# Side-chain swaps in a minibinder against an Acidobacteriota HTH protein

A phenylalanine lay at the middle of the binding site, in a stretch of nonpolar helical surface bordered by charged side chains. It belonged to the target, a DNA binding HTH domain-containing protein from Acidobacteriota.

Target sequence, possibly a single domain of the protein: MIKAKMESLIDEMIDGGIRLEDALAEFEKCFILKALERHRGHLSNTAKFLGIHRNTLSSRLKTYKKVRTKRRS

Starting minibinder, 74 residues: SIADIFEALLESGDEELARIFADAFEEALDTLLDRRIARAPDPEAAEARADRIDEKLDEVLDEFRRQIRERFGQ

This is the structural model for those sequences.
Amino acid sequence: MIKAKMESLIDEMIDGGIRLEDALAEFEKCFILKALERHRGHLSNTAKFLGIHRNTLSSRLKTYKKVRTKRRS
Amino acid sequence: SIADIFEALLESGDEELARIFADAFEEALDTLLDRRIARAPDPEAAEARADRIDEKLDEVLDEFRRQIRERFGQ
Repeated sequence: MIKAKMESLIDEMIDGGIRLEDALAEFEKCFILKALERHRGHLSNTAKFLGIHRNTLSSRLKTYKKVRTKRRS
Repeated sequence: SIADIFEALLESGDEELARIFADAFEEALDTLLDRRIARAPDPEAAEARADRIDEKLDEVLDEFRRQIRERFGQ
């Protein structure tokens, strides 16, 4: 069943040094970005689809932009 | 808890949400594995470990996507 397969995956992630907090953060980022893409960048539609408040979505998107501060043009 | 979320998604009746969740889970873990390999003091050991994780990830996602088809694509 999915639960047993998930437990096996989690065991391998732990052995591999994948921290739960890092996995949750990366998943949240990927999920939100994919949902935003499917809703053509519309914040209100994306937030409604995600079941979160628009302000929560906006705040998280700002966090993702900080990851790009290393590059300069 | 993530397994519980997968089961809740199947019960939710929202196929699009369930598929986006699976795709995001896959991409997120792939990204984390690439990052681990790039930073590892022993890249060969890290790559071998990543391969094992990917194998388990494929097992989870194949099962979840199969259940999506059973519940929604029927």

That phenylalanine, target F27, met F21, A24, F25 and A28 of binder helix 2, while binder helices 1 and 3 lay against the target's N-terminal helix. All structures here were computed, and every verdict on binding was a prediction drawn from a modelled interface, with nothing measured. A script chose the swaps, and each mutant was built on the running best and compared with it.

1. E16M/R36K changed opposite ends of binder helix 2, where E16 grazed target R38, and R36 lay against target G17 and I18 while hydrogen-bonding to the G16 backbone. Predicted binding was stronger, and the mutant became the running best. M16 packed against target R38 and F49, and K36 moved the backbone hydrogen bond to G17. Extra nonpolar contact near F49 plausibly helped, although neither swap was tested alone.

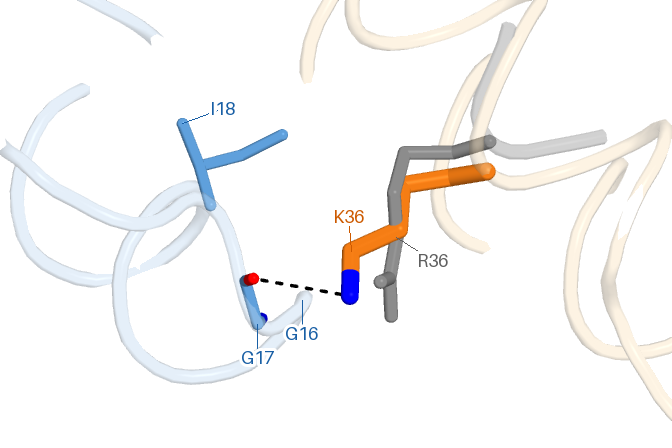
R36K beside target G16, G17 and I18, with the old side chain in gray, the new one in orange and target residues in blue. Each close-up shows one of several predicted models, with close polar atoms joined by dashes; the text goes by what most predictions agree on, which may be fewer bonds.

2. F21V/A24G altered the middle of helix 2, where both binder residues touched target F27 and F31, and A24 also met C30. The mutant underperformed in silico and was dropped. Its placement on the target was too uncertain to read contacts from. Smaller side chains may have left the aromatic patch poorly covered, and glycine may have loosened the helix.

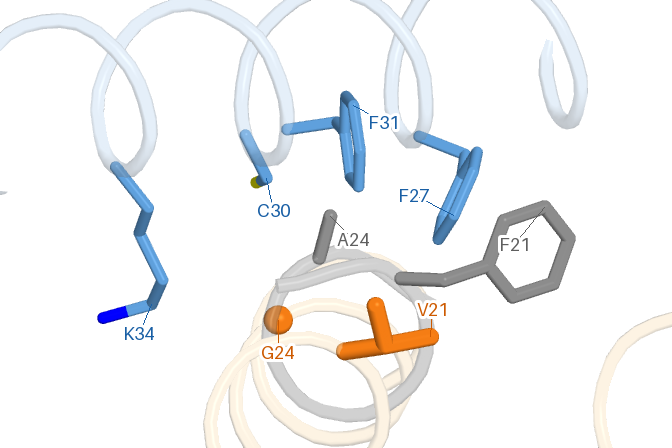
F21V and A24G with target F27, C30, F31 and K34.

3. R19H/L33F replaced marginal residues of helix 2: R19 brushed target R38, and L33 only just reached target I18. Predicted binding was about the same, so the running best stood. H19 stayed peripheral, while F33 settled against target M13 and I18. Binder I53 lost M13 amid other small rearrangements, suggesting that the ring traded contacts more than it added them.

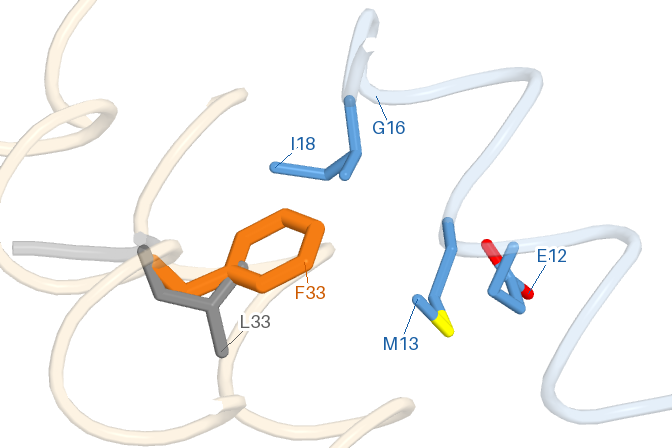
L33F near target E12, M13, G16 and I18.

4. I20A/F21Y involved neighbours in helix 2, with I20 resting on target F31, R38 and F49, and F21 on target F27 and F31. The modelled interface deteriorated, and neither swap was kept. Y21 retained both aromatic partners, but A20 reached only R38. Lost cover over F31 and F49 was a likely cause, though the tyrosine hydroxyl could also have carried a cost.

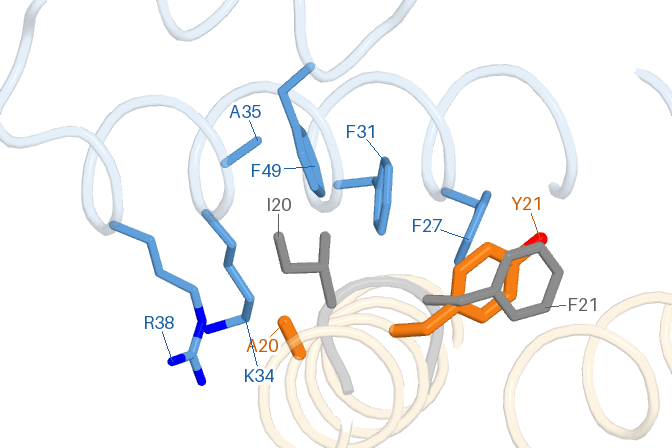
I20A and F21Y facing target F27, F31, R38 and F49.

5. D23L/E63V exchanged acidic binder residues for nonpolar ones. D23 in helix 2 touched target K34 and formed a salt bridge with R38, while E63 in helix 3 lay against target I2 and K5. The pair was expected to reduce affinity and was set aside. Both new side chains kept the packing, but L23 could not pair with R38. That missing salt bridge offered the simplest explanation, without excluding a contribution from V63.

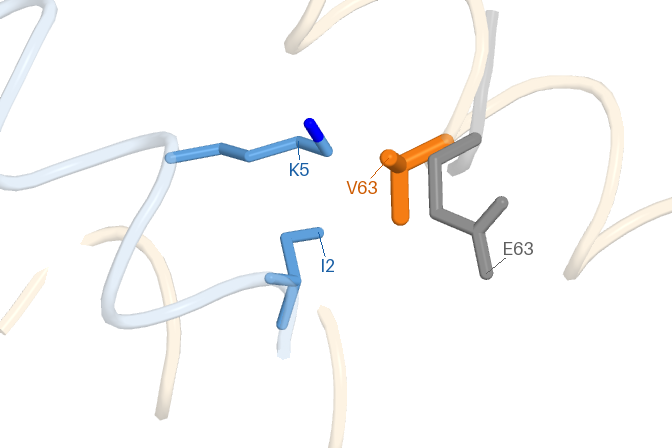
E63V beside target I2 and K5.

6. F21I/L32K changed helix 2 where F21 met target F27 and F31, and where L32 sat among target I18, D22, A23 and E26. Predicted binding was far weaker, and the running best was retained. No reliable bound arrangement emerged. Despite the nearby acids, lysine may have been a poor fit against I18 and A23, and isoleucine may not have replaced the ring's broad contact.

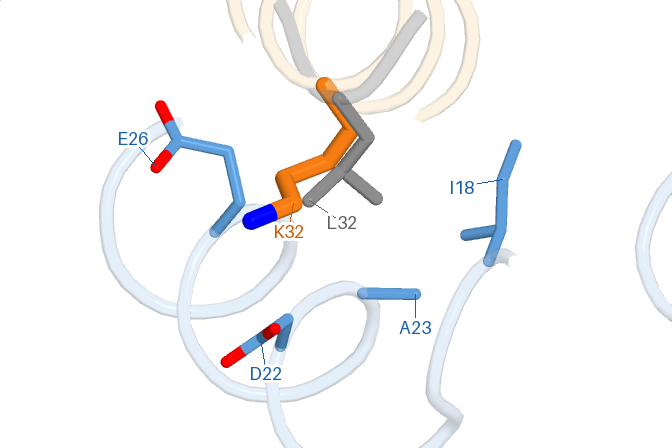
L32K among target I18, D22, A23 and E26.

7. A24F/L29M swapped the helix 2 alanine facing target F27, C30 and F31, along with the leucine touching target M13. This mutant underperformed by a wide margin in silico and was discarded. The binder could not be placed with confidence. Because methionine resembles leucine in size and character, suspicion fell mainly on a phenyl ring crowding the space that had held a methyl group.

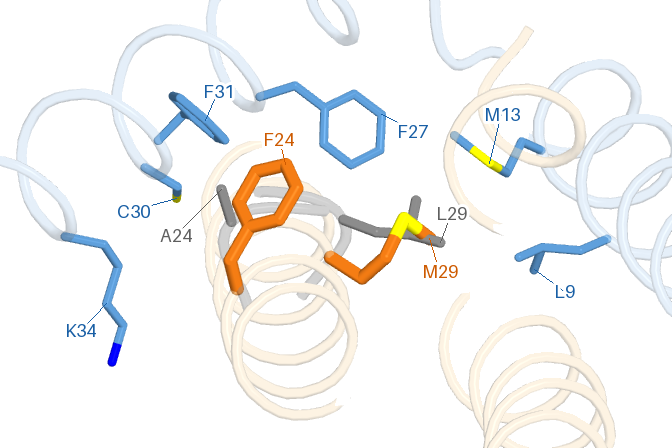
A24F and L29M with target L9, M13, F27, C30 and F31.

8. K56N/F64M lay in helix 3, where K56 hydrogen-bonded to target S8 and leaned on L9 and E12, and F64 touched target I2. The modelled interface held roughly level, and the swaps were not adopted. N56 kept only L9, whereas M64 reached both I2 and M6. Either the S8 hydrogen bond mattered little, or the new packing offset its loss.

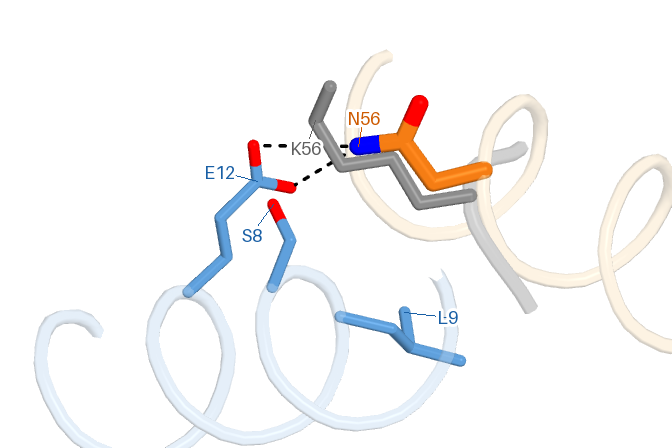
K56N next to target S8, L9 and E12.

9. E27D/T31N altered polar residues of helix 2. Binder E27 lay against target C30 and formed a salt bridge with K34, and binder T31 touched target E26. The pair was expected to enhance affinity and was carried forward. N31 added a hydrogen bond to E26, while the shorter D27 kept C30 but lost K34 in this model. Elsewhere, binder I20 gained target K34 and binder L32 lost target I18. The new amide-to-carboxylate bond may have outweighed the losses, but the swaps were not separated.

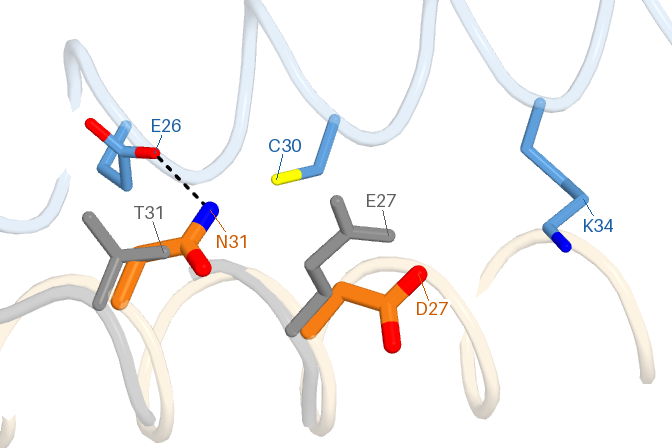
E27D and T31N opposite target E26, C30 and K34.

10. I20V/E59D shortened I20 in helix 2, by then in contact with target F31, K34, A35, R38 and F49, and E59 in helix 3, which skimmed target K5. Predicted binding hardly moved, leaving the running best in place. V20 held F31, K34 and R38 but gave up A35 and F49. D59 formed a salt bridge with K5, and binder M16 picked up target R38 and H39. Valine seemed to preserve enough of the nonpolar contact, perhaps helped by those gains.

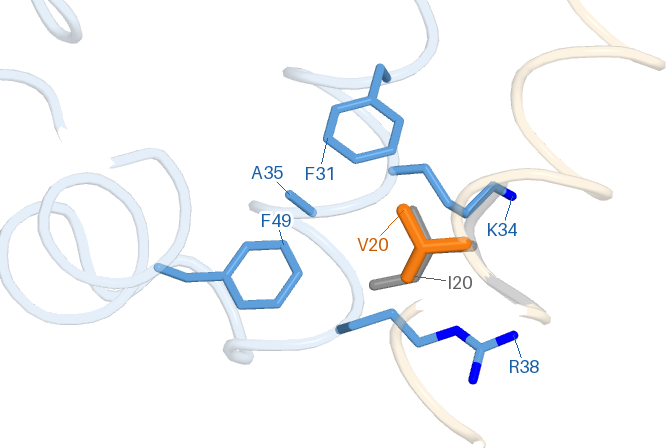
I20V against target F31, K34, A35, R38 and F49.

11. I20E/R52K replaced the same isoleucine, spanning target F31 to F49, together with R52 of helix 3, the salt-bridge partner of target E12. The modelled interface deteriorated sharply, and the mutant was rejected. E20 paired with target R38 but made none of the former packing, and binder D23 lost its own bridge to R38. K52 touched E12 without a salt bridge. The new ion pair apparently displaced an existing one while leaving nonpolar surface uncovered.

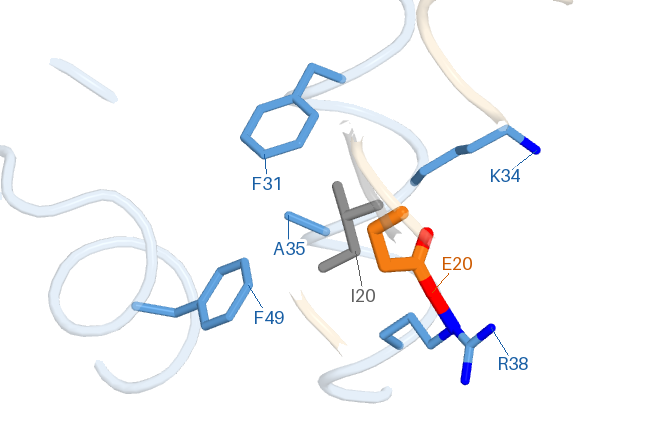
I20E with target F31, K34, A35, R38 and F49.

12. F6I/A28M changed F6 in helix 1, which lay on target I2 and M6, and A28 in helix 2, which faced target E26, F27 and C30. The mutant outperformed the running best in silico and took its place. I6 kept the same partners, while M28 held E26 and F27 and reached A23 in place of C30. The flexible methionine probably filled spare room along the target helix, though a better fit by I6 remained possible.

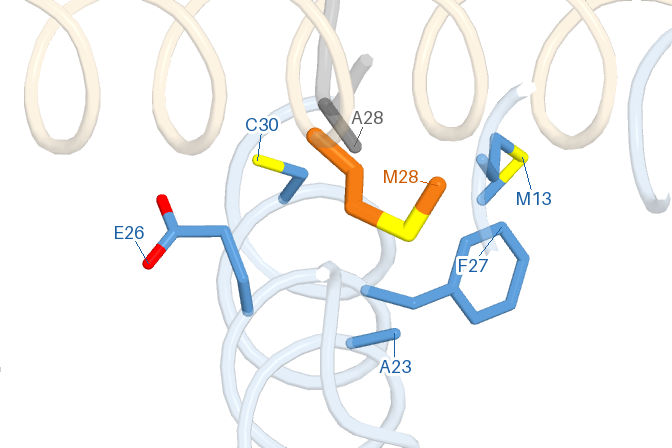
A28M near target M13, A23, E26, F27 and C30.

13. A24E/F64N put polar side chains where binder A24 met target F27, C30 and F31 and where binder F64 met target I2. The swaps were expected to reduce affinity greatly and were not kept. The model gave no trustworthy complex. Burying a carboxylate against aromatic rings would be costly, and together with the glycine and phenylalanine mutants this suggested a snug nonpolar site at position 24. N64 may have added to the loss.

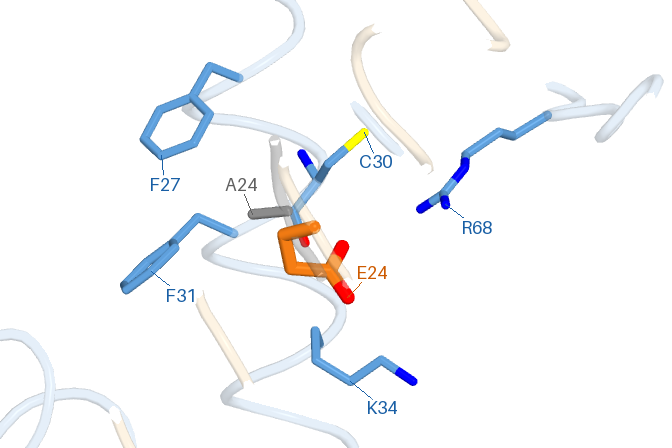
A24E facing target F27, C30, F31 and K34.

14. L29R/F64A replaced the helix 2 leucine on target M13 and the helix 3 phenylalanine on target I2. Predicted binding was much weaker, so the running best stayed. With the binder's position unresolved, new contacts could not be assigned. Arginine probably brought charge into a nonpolar seam, while alanine removed bulk that methionine had preserved in mutant 8.

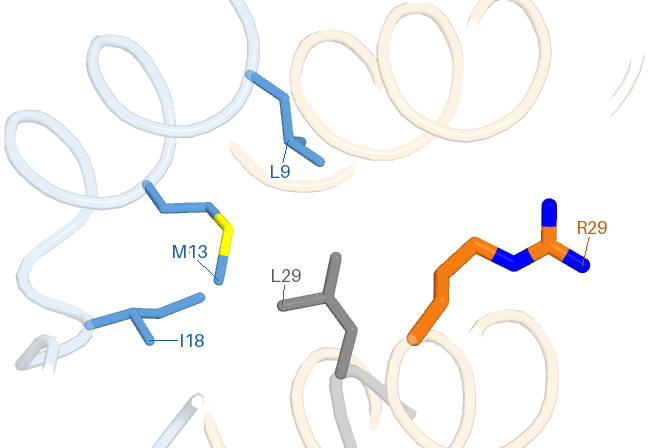
L29R beside target L9, M13 and I18.

15. F25H/M28R changed the centre of helix 2, where F25 touched target M6, L9 and F27, and M28 touched target A23, E26 and F27. In silico the mutant underperformed severely, and it was dropped. It yielded no dependable binding geometry. Both swaps raised the polarity around target F27, which likely made that surface harder to bury.

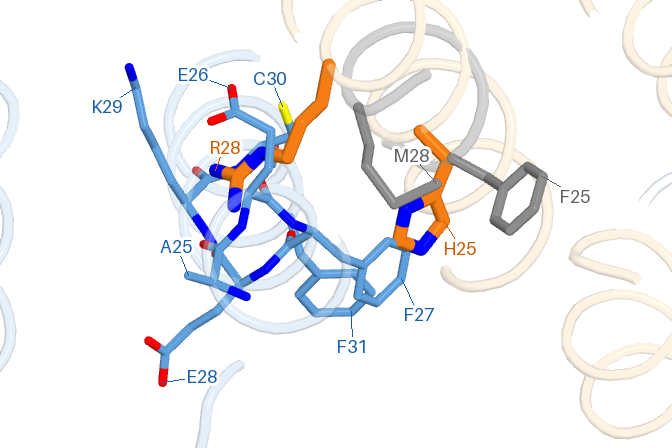
F25H and M28R, laid onto the earlier design's pose, with target E26, F27, C30 and F31.

16. R19A/K36M removed positive charges from helix 2, where R19 was at the edge of contact with target R38 and K36 hydrogen-bonded to the backbone of target G17. The modelled interface deteriorated, and the swaps were left out. A19 remained marginal, and M36 lay against target G16 and I18 without a hydrogen bond. Since position 19 had seemed tolerant in mutant 3, the likelier cause was loss of the backbone bond that both arginine and lysine had supplied at position 36.

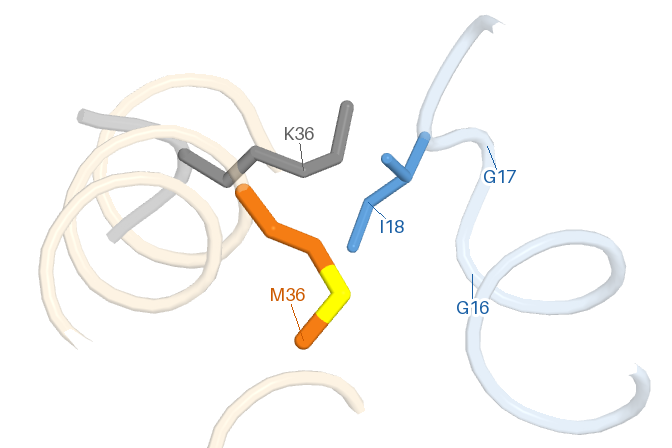
K36M at target G16, G17 and I18.

The best design overall was mutant 12, which carried F6I/E16M/E27D/A28M/T31N/R36K. Its predicted binding was far stronger than that of the starting design. The interface was modelled with confidence, and in that model binder D27 did form a salt bridge with target K34.

Final sequence: SIADIIEALLESGDEMLARIFADAFEDMLDNLLDRKIARAPDPEAAEARADRIDEKLDEVLDEFRRQIRERFGQ

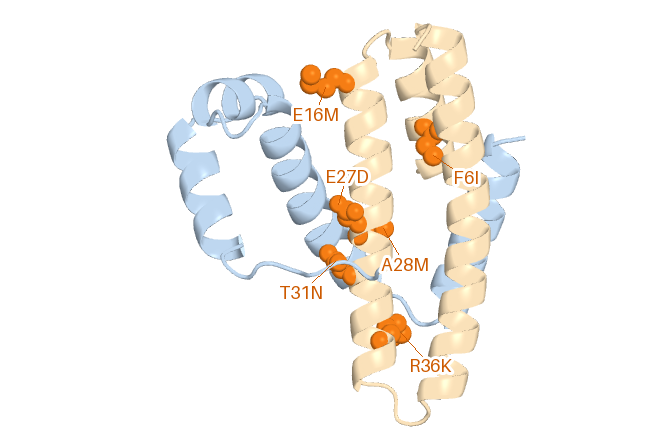
The whole final complex, with the target in pale blue, the binder in pale orange and side chains that differ from the start as orange spheres.

Because the swaps came in pairs, the preferences at single positions remained inferences. The predictions favored a binder whose helix 2 laid a continuous nonpolar face over target M13, A23, F27, F31 and F49. That face had alanine at 24, phenylalanines at 21 and 25, a branched aliphatic residue such as isoleucine or valine at 20, and leucines at 29 and 32, with room for methionine at 16 and 28. On the flanking helices, sizeable nonpolar residues at binder positions 6 and 64 covered target I2 and M6, and apparently did not need to be aromatic.

Around the rim, the predictions favored matched polar partners on the binder: an acid at 23 for target R38, asparagine at 31 for target E26 alongside aspartate at 27, a hydrogen-bond donor at 36 for the target backbone at G16 or G17, and possibly arginine at 52 for target E12. They disfavored charge within the nonpolar face, either shrinking or enlarging binder A24, trimming binder I20 to alanine, and trading the polar contacts at 23 and 36 for nonpolar packing.